# Recognition of an exposed strand of HypA by a minibinder

The target was the hydrogenase maturation factor HypA from Suipraeoptans intestinalis, a member of a family that helps deliver nickel to hydrogenases. Its binding site combined the edge of a β-strand near the acidic C-terminus with a neighboring helix. None of the binders was made or assayed, so structures and outcomes alike are computational predictions.

Target sequence: MHELGIVFEIVKKLDEVVRQSGIDPSEIAEILLELGEASTIVPKYLKECWPAATDGTEFEHVEMEIQVVTATVRCKQCGKVYEYLNQGKVCPGCGSEACSIVTGREFYLKEIHLFYEEEEV

Starting binder, 92 residues: QRIRFDDDYYEAEIEEKGDNEYEAYIRAKNKDDDDDSFILYMAATKKKDGDDSRVTLTLKVRAPLNGDSPDFLSSNNGILSSIFDLLRRKLQ

Computed backbone of the complex, before any changes:
Amino acid sequence: MHELGIVFEIVKKLDEVVRQSGIDPSEIAEILLELGEASTIVPKYLKECWPAATDGTEFEHVEMEIQVVTATVRCKQCGKVYEYLNQGKVCPGCGSEACSIVTGREFYLKEIHLFYEEEEV
Amino acid sequence: QRIRFDDDYYEAEIEEKGDNEYEAYIRAKNKDDDDDSFILYMAATKKKDGDDSRVTLTLKVRAPLNGDSPDFLSSNNGILSSIFDLLRRKLQ
């Protein structure tokens, strides 16, 4: 799976949300994605592909920002929640390697930011 | 400091949080208590930037990018657009 196909699906979802909400696409400045750290999607490549998906659309001016969610897991032995990538894959409380994911697999359109300027005195 | 209105399926509340700062909440009518996990939230602020004013509107949707859209987005009857219009008027 590659990020170019993913950005085209994001534009499709954004268009769906905009049409159903009555938002004026020309007023959208930025979208904010929520992306889990444990995802195979790479934020840098996603951002680099974004213009290819928006060029020639009503979203051509829209910037993409990404909020990365830390990958956390729950130890199956002692129940402690810890950061998976920073702890070397073992529970800091009991040393068990048995865990289940709590956060870090998110993939959401979190926010749409609309900006406009008024020059009226 | 609170404005409430509704339509057949949804109710909305707009609250003034401070000078040129508003929040809006939308919830479904008659939704069962166990399935009230999605509340649409909007924030609107106006700030001066030199000689111009800038209005920022934020719609927090949290729509899954690999799943179905929330029911509100697919079935709302213009209440979201009405809230945008009201907020724009208050911030002019």

The starting binder ran an extended segment, Ser53 to Leu65, along target residues Phe107 to Glu118, joined to them by backbone hydrogen bonds. A following loop and helix lay against the target's helix. Below, residues numbered 46 to 88 belong to the binder and all others to the target. Each trial changed the best design so far, called the template.

## The paired strands and the adjoining loop

The first trial, L57A, changed a binder leucine that rested against target Leu114 and Tyr116 and shared a backbone hydrogen bond with Leu114. When it was introduced into the template, predicted binding declined, and the change was dropped. Alanine kept the bond and still touched Leu114, but no longer reached Tyr116. A methyl group probably covered too little of this nonpolar surface.

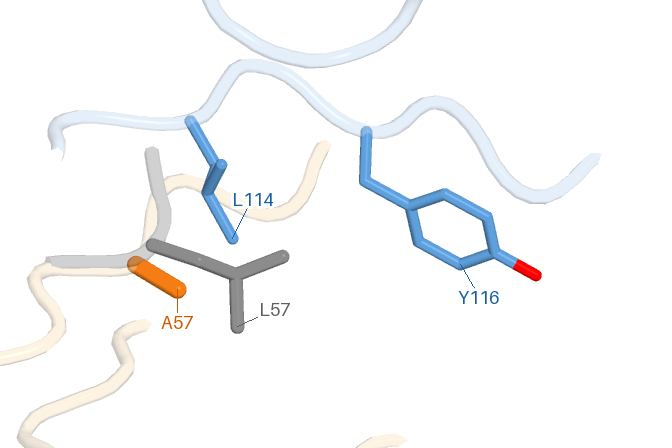
L57A beside Leu114 and Tyr116, with the old side chain gray, the new one orange and target residues blue. Each close-up shows one of several predicted models, with close polar atoms joined by dashes; some don't hold up in repeat predictions, and the text doesn't count them.

L73Q altered a loop leucine that lay against Val17 of the target's helix. Once it was made, the binder was expected to grip more loosely than the template, and leucine was kept. The variant could not be placed reliably on the target, so its contacts were unknown. A polar amide was plausibly a poor partner for valine.

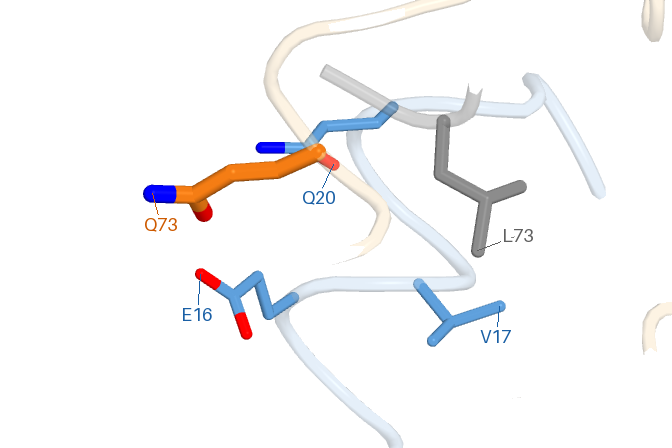
L73Q laid onto the earlier design's pose, with target Glu16, Val17 and Gln20.

P64E replaced a proline that sat against the ring of target Tyr108. The computed verdict was unfavorable, and the template stood. Again no dependable pose emerged. Proline offers a nonpolar face to aromatic rings and restrains the backbone, and the loss of either property could have mattered.

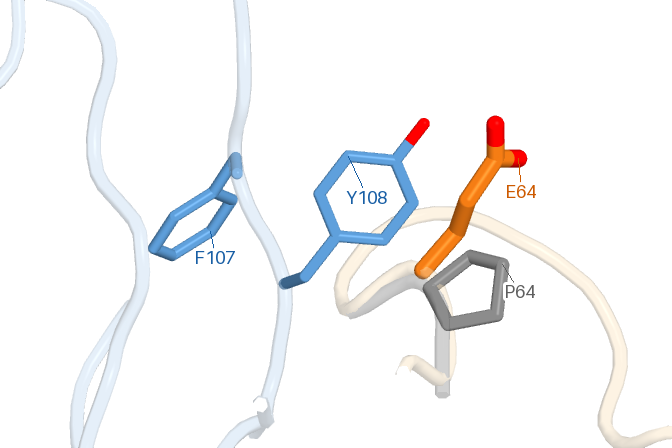
P64E near target Phe107 and Tyr108.

R62E reversed the charge of an arginine that formed a salt bridge with target Glu34, leaned on Tyr108 and made backbone hydrogen bonds with Leu109 and Lys110. When it was applied, predicted binding persisted essentially unchanged, and arginine stayed. Glutamate preserved only the backbone bonds, which suggested that the exposed salt bridge contributed little.

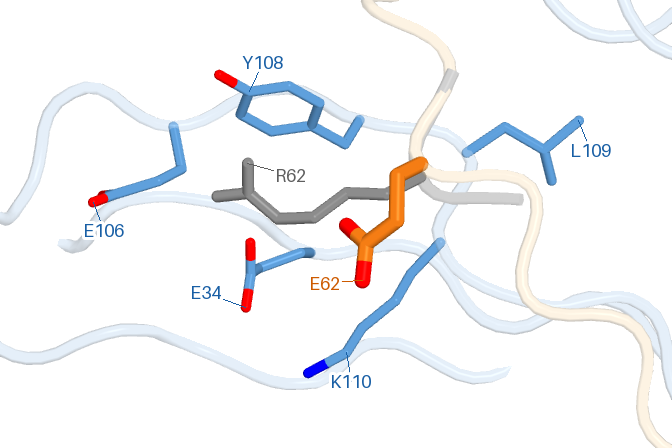
R62E among target Glu34, Glu106, Tyr108, Leu109 and Lys110.

The next trial was A63W, at an alanine whose only interaction was a backbone hydrogen bond with target Leu109. Relative to the template, modelled affinity was raised, and this variant became the new template. Tryptophan retained the bond and reached Lys13, Val17 and Leu109, although binder Ser69 lost its hydrogen bond to Lys13. The larger nonpolar side chain probably filled space between the target's helix and strand.

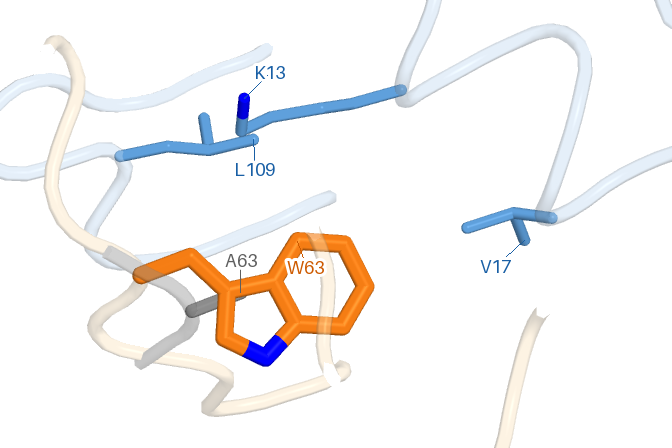
A63W with target Lys13, Val17 and Leu109.

L59V shortened a leucine in the middle of the binder's strand, whose backbone was hydrogen-bonded to target Ile112. For this variant, predicted binding deteriorated sharply, and it was discarded. The local bond survived, but more distant interactions disappeared: Asp51 with target Glu120, and Leu65 with target Ile6. The local contacts did not explain so large a loss; the shorter, β-branched valine may have altered how the whole strand was seated.

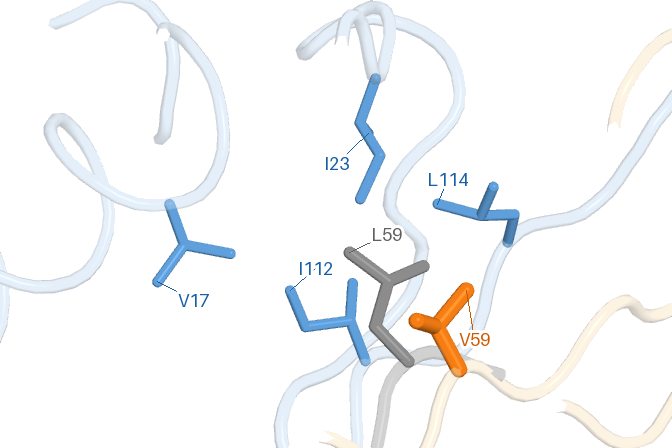
L59V amid target Val17, Ile23, Ile112 and Leu114.

## Around the acidic tail

K46H changed a lysine on another binder strand, which only grazed target Glu118 and Glu120. With histidine introduced, computed binding declined, so lysine remained. Histidine merely brushed Glu118, and the backbone bond between Asp51 and target Glu120 was lost. A long, positive side chain probably suited these glutamates better than a shorter, mostly neutral one.

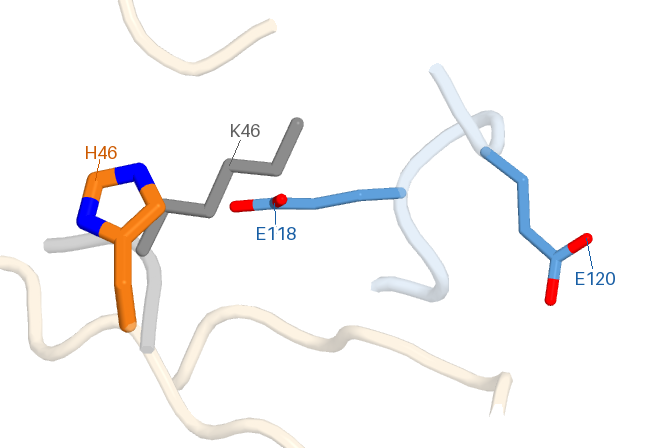
K46H near target Glu118 and Glu120.

D51A removed the carboxylate from a loop aspartate whose backbone was hydrogen-bonded to target Glu120. Once it was made, the binder was predicted to hold about as tightly as the template, which was retained. Alanine lay against Glu120 without forming that bond. Neither the bond nor the negative charge appeared indispensable.

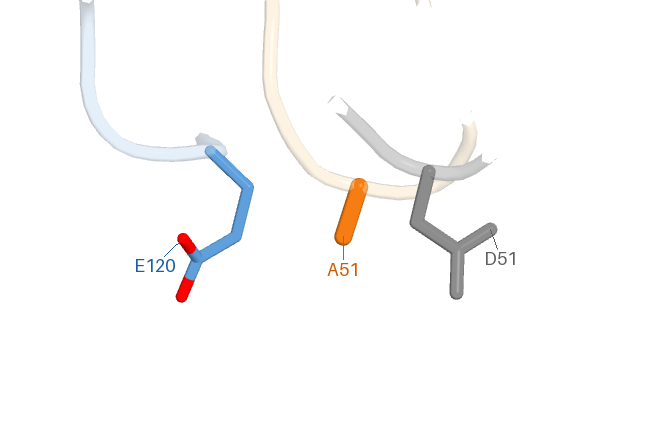
D51A beside target Glu120.

D52I changed the neighboring aspartate, which had only glancing contact with target Glu118, Glu119 and Glu120. The predicted verdict was favorable, and Ile52 joined Trp63 in the template. Isoleucine settled against Glu117 and Glu119, and binder Ser53 gained contact with Glu120. The change probably relieved repulsion between like charges while adding a strand-favoring residue able to rest on the glutamates' methylene groups.

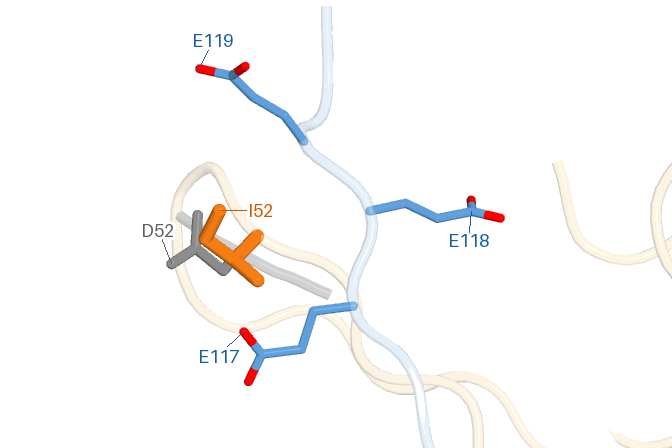
D52I with target Glu117, Glu118 and Glu119, the old binder laid onto the new pose.

## The target's helix and the strand beside it

N77L altered a loop asparagine at the fringe of target Gln20. When it was applied, the modelled association weakened, and the change was not kept. Leucine did contact Gln20, but binder Leu80 lost its contact with that residue, Phe84 left target Ser21, and Ser69 lost its hydrogen bond to target Glu16. The new contact seemed to come at the expense of the surrounding fit along the helix.

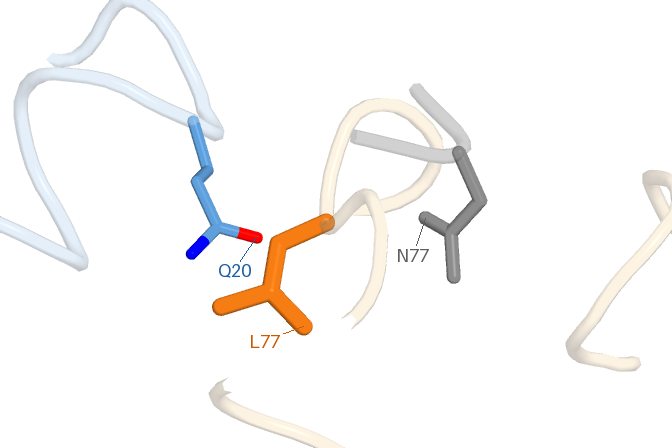
N77L beside target Gln20, the old binder laid onto the new pose.

L57M returned to the strand leucine, which in this template touched target Leu114 and was hydrogen-bonded to its backbone. Predicted affinity rose, and Met57 was carried forward. Methionine made the same local contacts, while Leu59 gained contact with target Ile112 and Arg88 formed a hydrogen bond with target Tyr116. Taken with the alanine result, this suggested a need for nonpolar length, with the flexible, unbranched methionine perhaps letting nearby residues settle better.

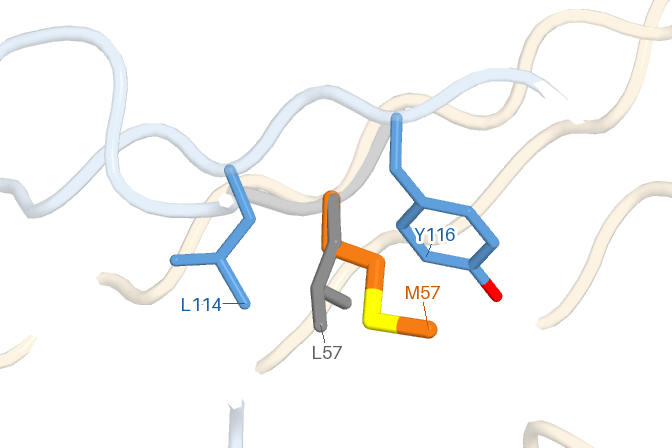
L57M near target Leu114 and Tyr116.

W63L reduced the tryptophan, which now rested on target Val17 and kept its backbone bond with Leu109. For this variant, computed binding was about the same, and tryptophan stayed. Leucine kept the bond and lay against Leu109 instead of Val17, while binder Leu59 lost side-chain contact with Ile112 and Leu114. The position apparently favored nonpolar bulk beyond alanine without requiring an aromatic ring.

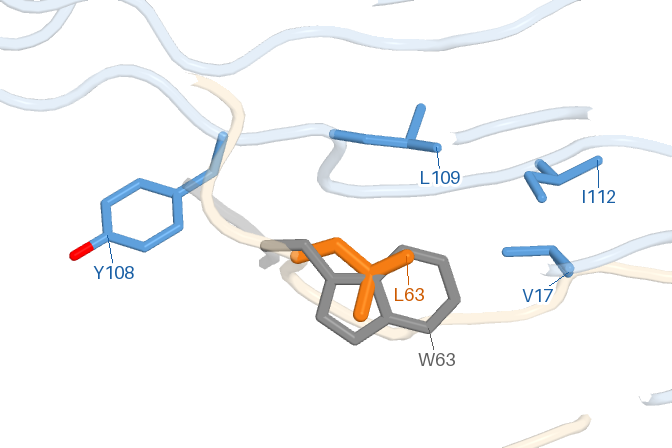
W63L with target Val17, Tyr108, Leu109 and Ile112.

V61L enlarged a valine that touched target Leu109 and shared a backbone hydrogen bond with Lys110. When it was introduced, predicted binding held steady, and the template was left alone. Leucine kept both interactions and also reached Ile112, but binder Leu59 lost its side-chain contact with that residue. The two leucines may simply have competed for the same surface.

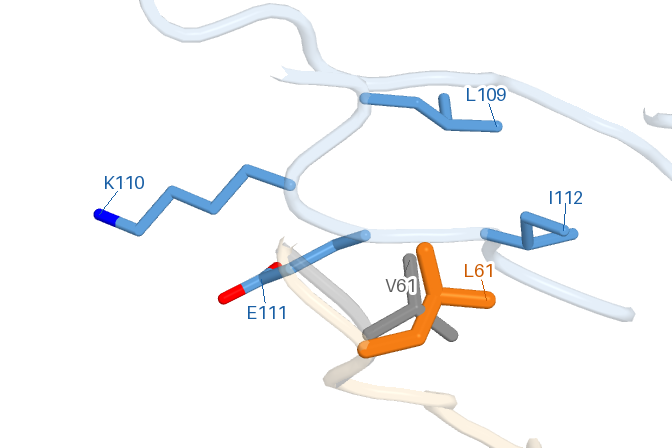
V61L along target Leu109, Lys110, Glu111 and Ile112.

## Charged residues at the rim

D51K reversed the charge of the loop aspartate, still linked through its backbone to target Glu120. Once it was made, the binder was expected to grip far more loosely, and the change was rejected. Lysine found no lasting partner, and Ile52, Ser53 and Thr56 lost their interactions with target Glu117, Glu120 and Phe115, respectively. Charge alone would have favored lysine here. Since alanine had been tolerated on an earlier template, the long side chain may instead have disturbed the loop and the start of the strand.

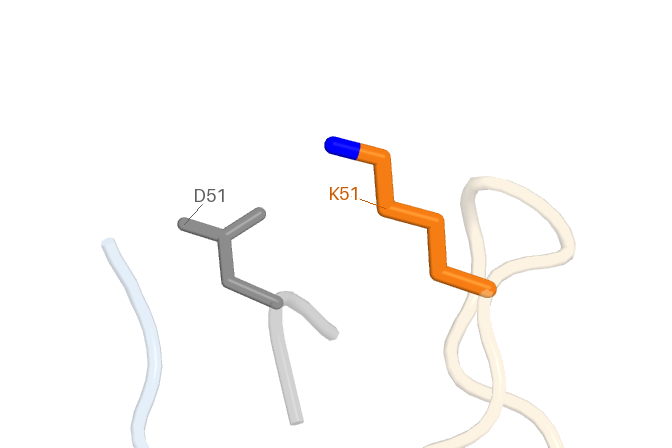
D51K, with the old binder laid onto the new pose.

D68E lengthened a loop aspartate that only skirted target Lys13. The computed verdict was neutral, and aspartate was retained. Glutamate remained just as marginal to Lys13, so an extra methylene was apparently not enough to establish an ion pair. A distant salt bridge appeared between Lys46 and target Glu118, without evident benefit.

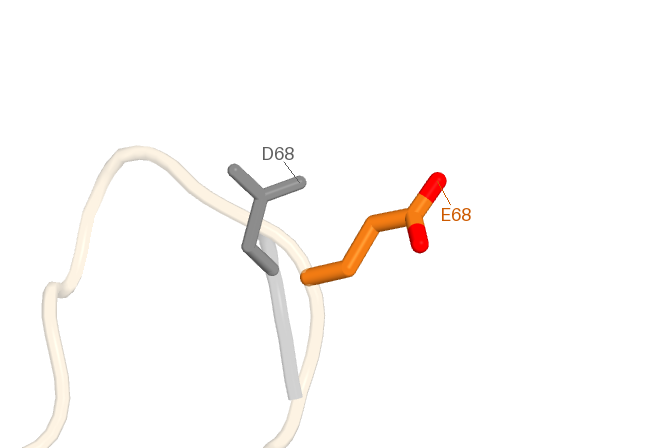
The binder's loop at D68E.

R62K exchanged one positive side chain for another at the arginine that bridged to target Glu34 and lay on Tyr108. When it was applied, predicted binding was little altered, and the template stood. Lysine kept the Tyr108 contact and the backbone bonds to Leu109 and Lys110 but formed no salt bridge, again suggesting that the bridge was dispensable.

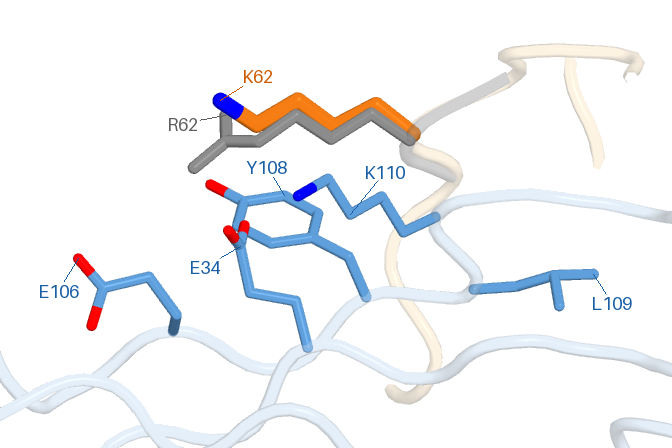
R62K among target Glu34, Glu106, Tyr108, Leu109 and Lys110.

R62G removed that side chain altogether, and with it the means of reaching target Glu34 and Tyr108. Modelled affinity was neither appreciably raised nor lowered, and arginine remained. Glycine still made both backbone bonds. Because glutamate, lysine and glycine all preserved them, the main chain was probably what counted at this position.

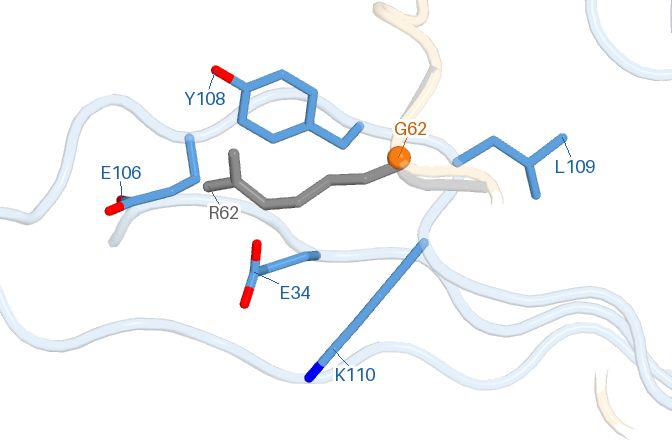
R62G among target Glu34, Glu106, Tyr108, Leu109 and Lys110.

## The assembled interface

The best design carried D52I/L57M/A63W. It was predicted to bind far better than the starting binder, and its interface was modelled with confidence.

Final binder: QRIRFDDDYYEAEIEEKGDNEYEAYIRAKNKDDDDDSFILYMAATKKKDGDISRVTMTLKVRWPLNGDSPDFLSSNNGILSSIFDLLRRKLQ

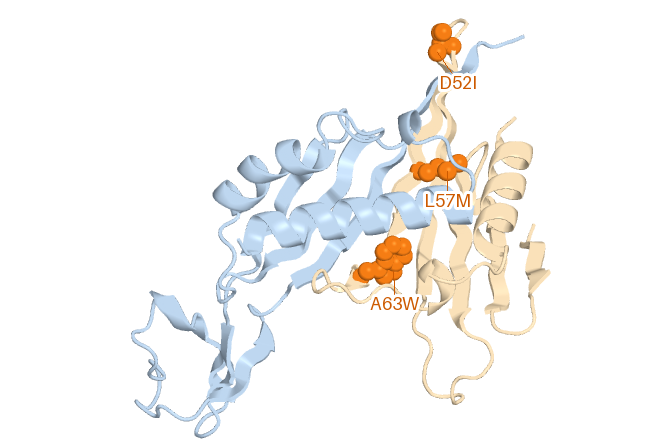
The whole final complex, with the target pale blue, the binder pale orange and the side chains that differ from the start as orange spheres.

## What the target asked of a binder

The predictions favored a binder strand hydrogen-bonded along target Phe107 to Glu118, with nonpolar side chains covering Leu109, Ile112, Leu114 and the adjacent helix. Position 57 did best with methionine and poorly with alanine, and position 59 strongly preferred leucine to valine. Position 63 was served by tryptophan or leucine, and position 61 by valine or leucine. Pro64 on target Tyr108 and Leu73 on target Val17 were better kept than made charged or polar. Leu65 and Phe84 also made extensive nonpolar contacts, but were never varied.

Beside the acidic tail, the predictions favored isoleucine over aspartate at 52 and lysine over histidine at 46, while position 51 accepted aspartate or alanine. Position 62 tolerated every side chain tried, and position 68 took either acid. Beyond shortening the nonpolar residues at 57 and 59, they argued against leucine at 77 and especially lysine at 51, two changes that looked chemically reasonable but cost neighboring residues their contacts.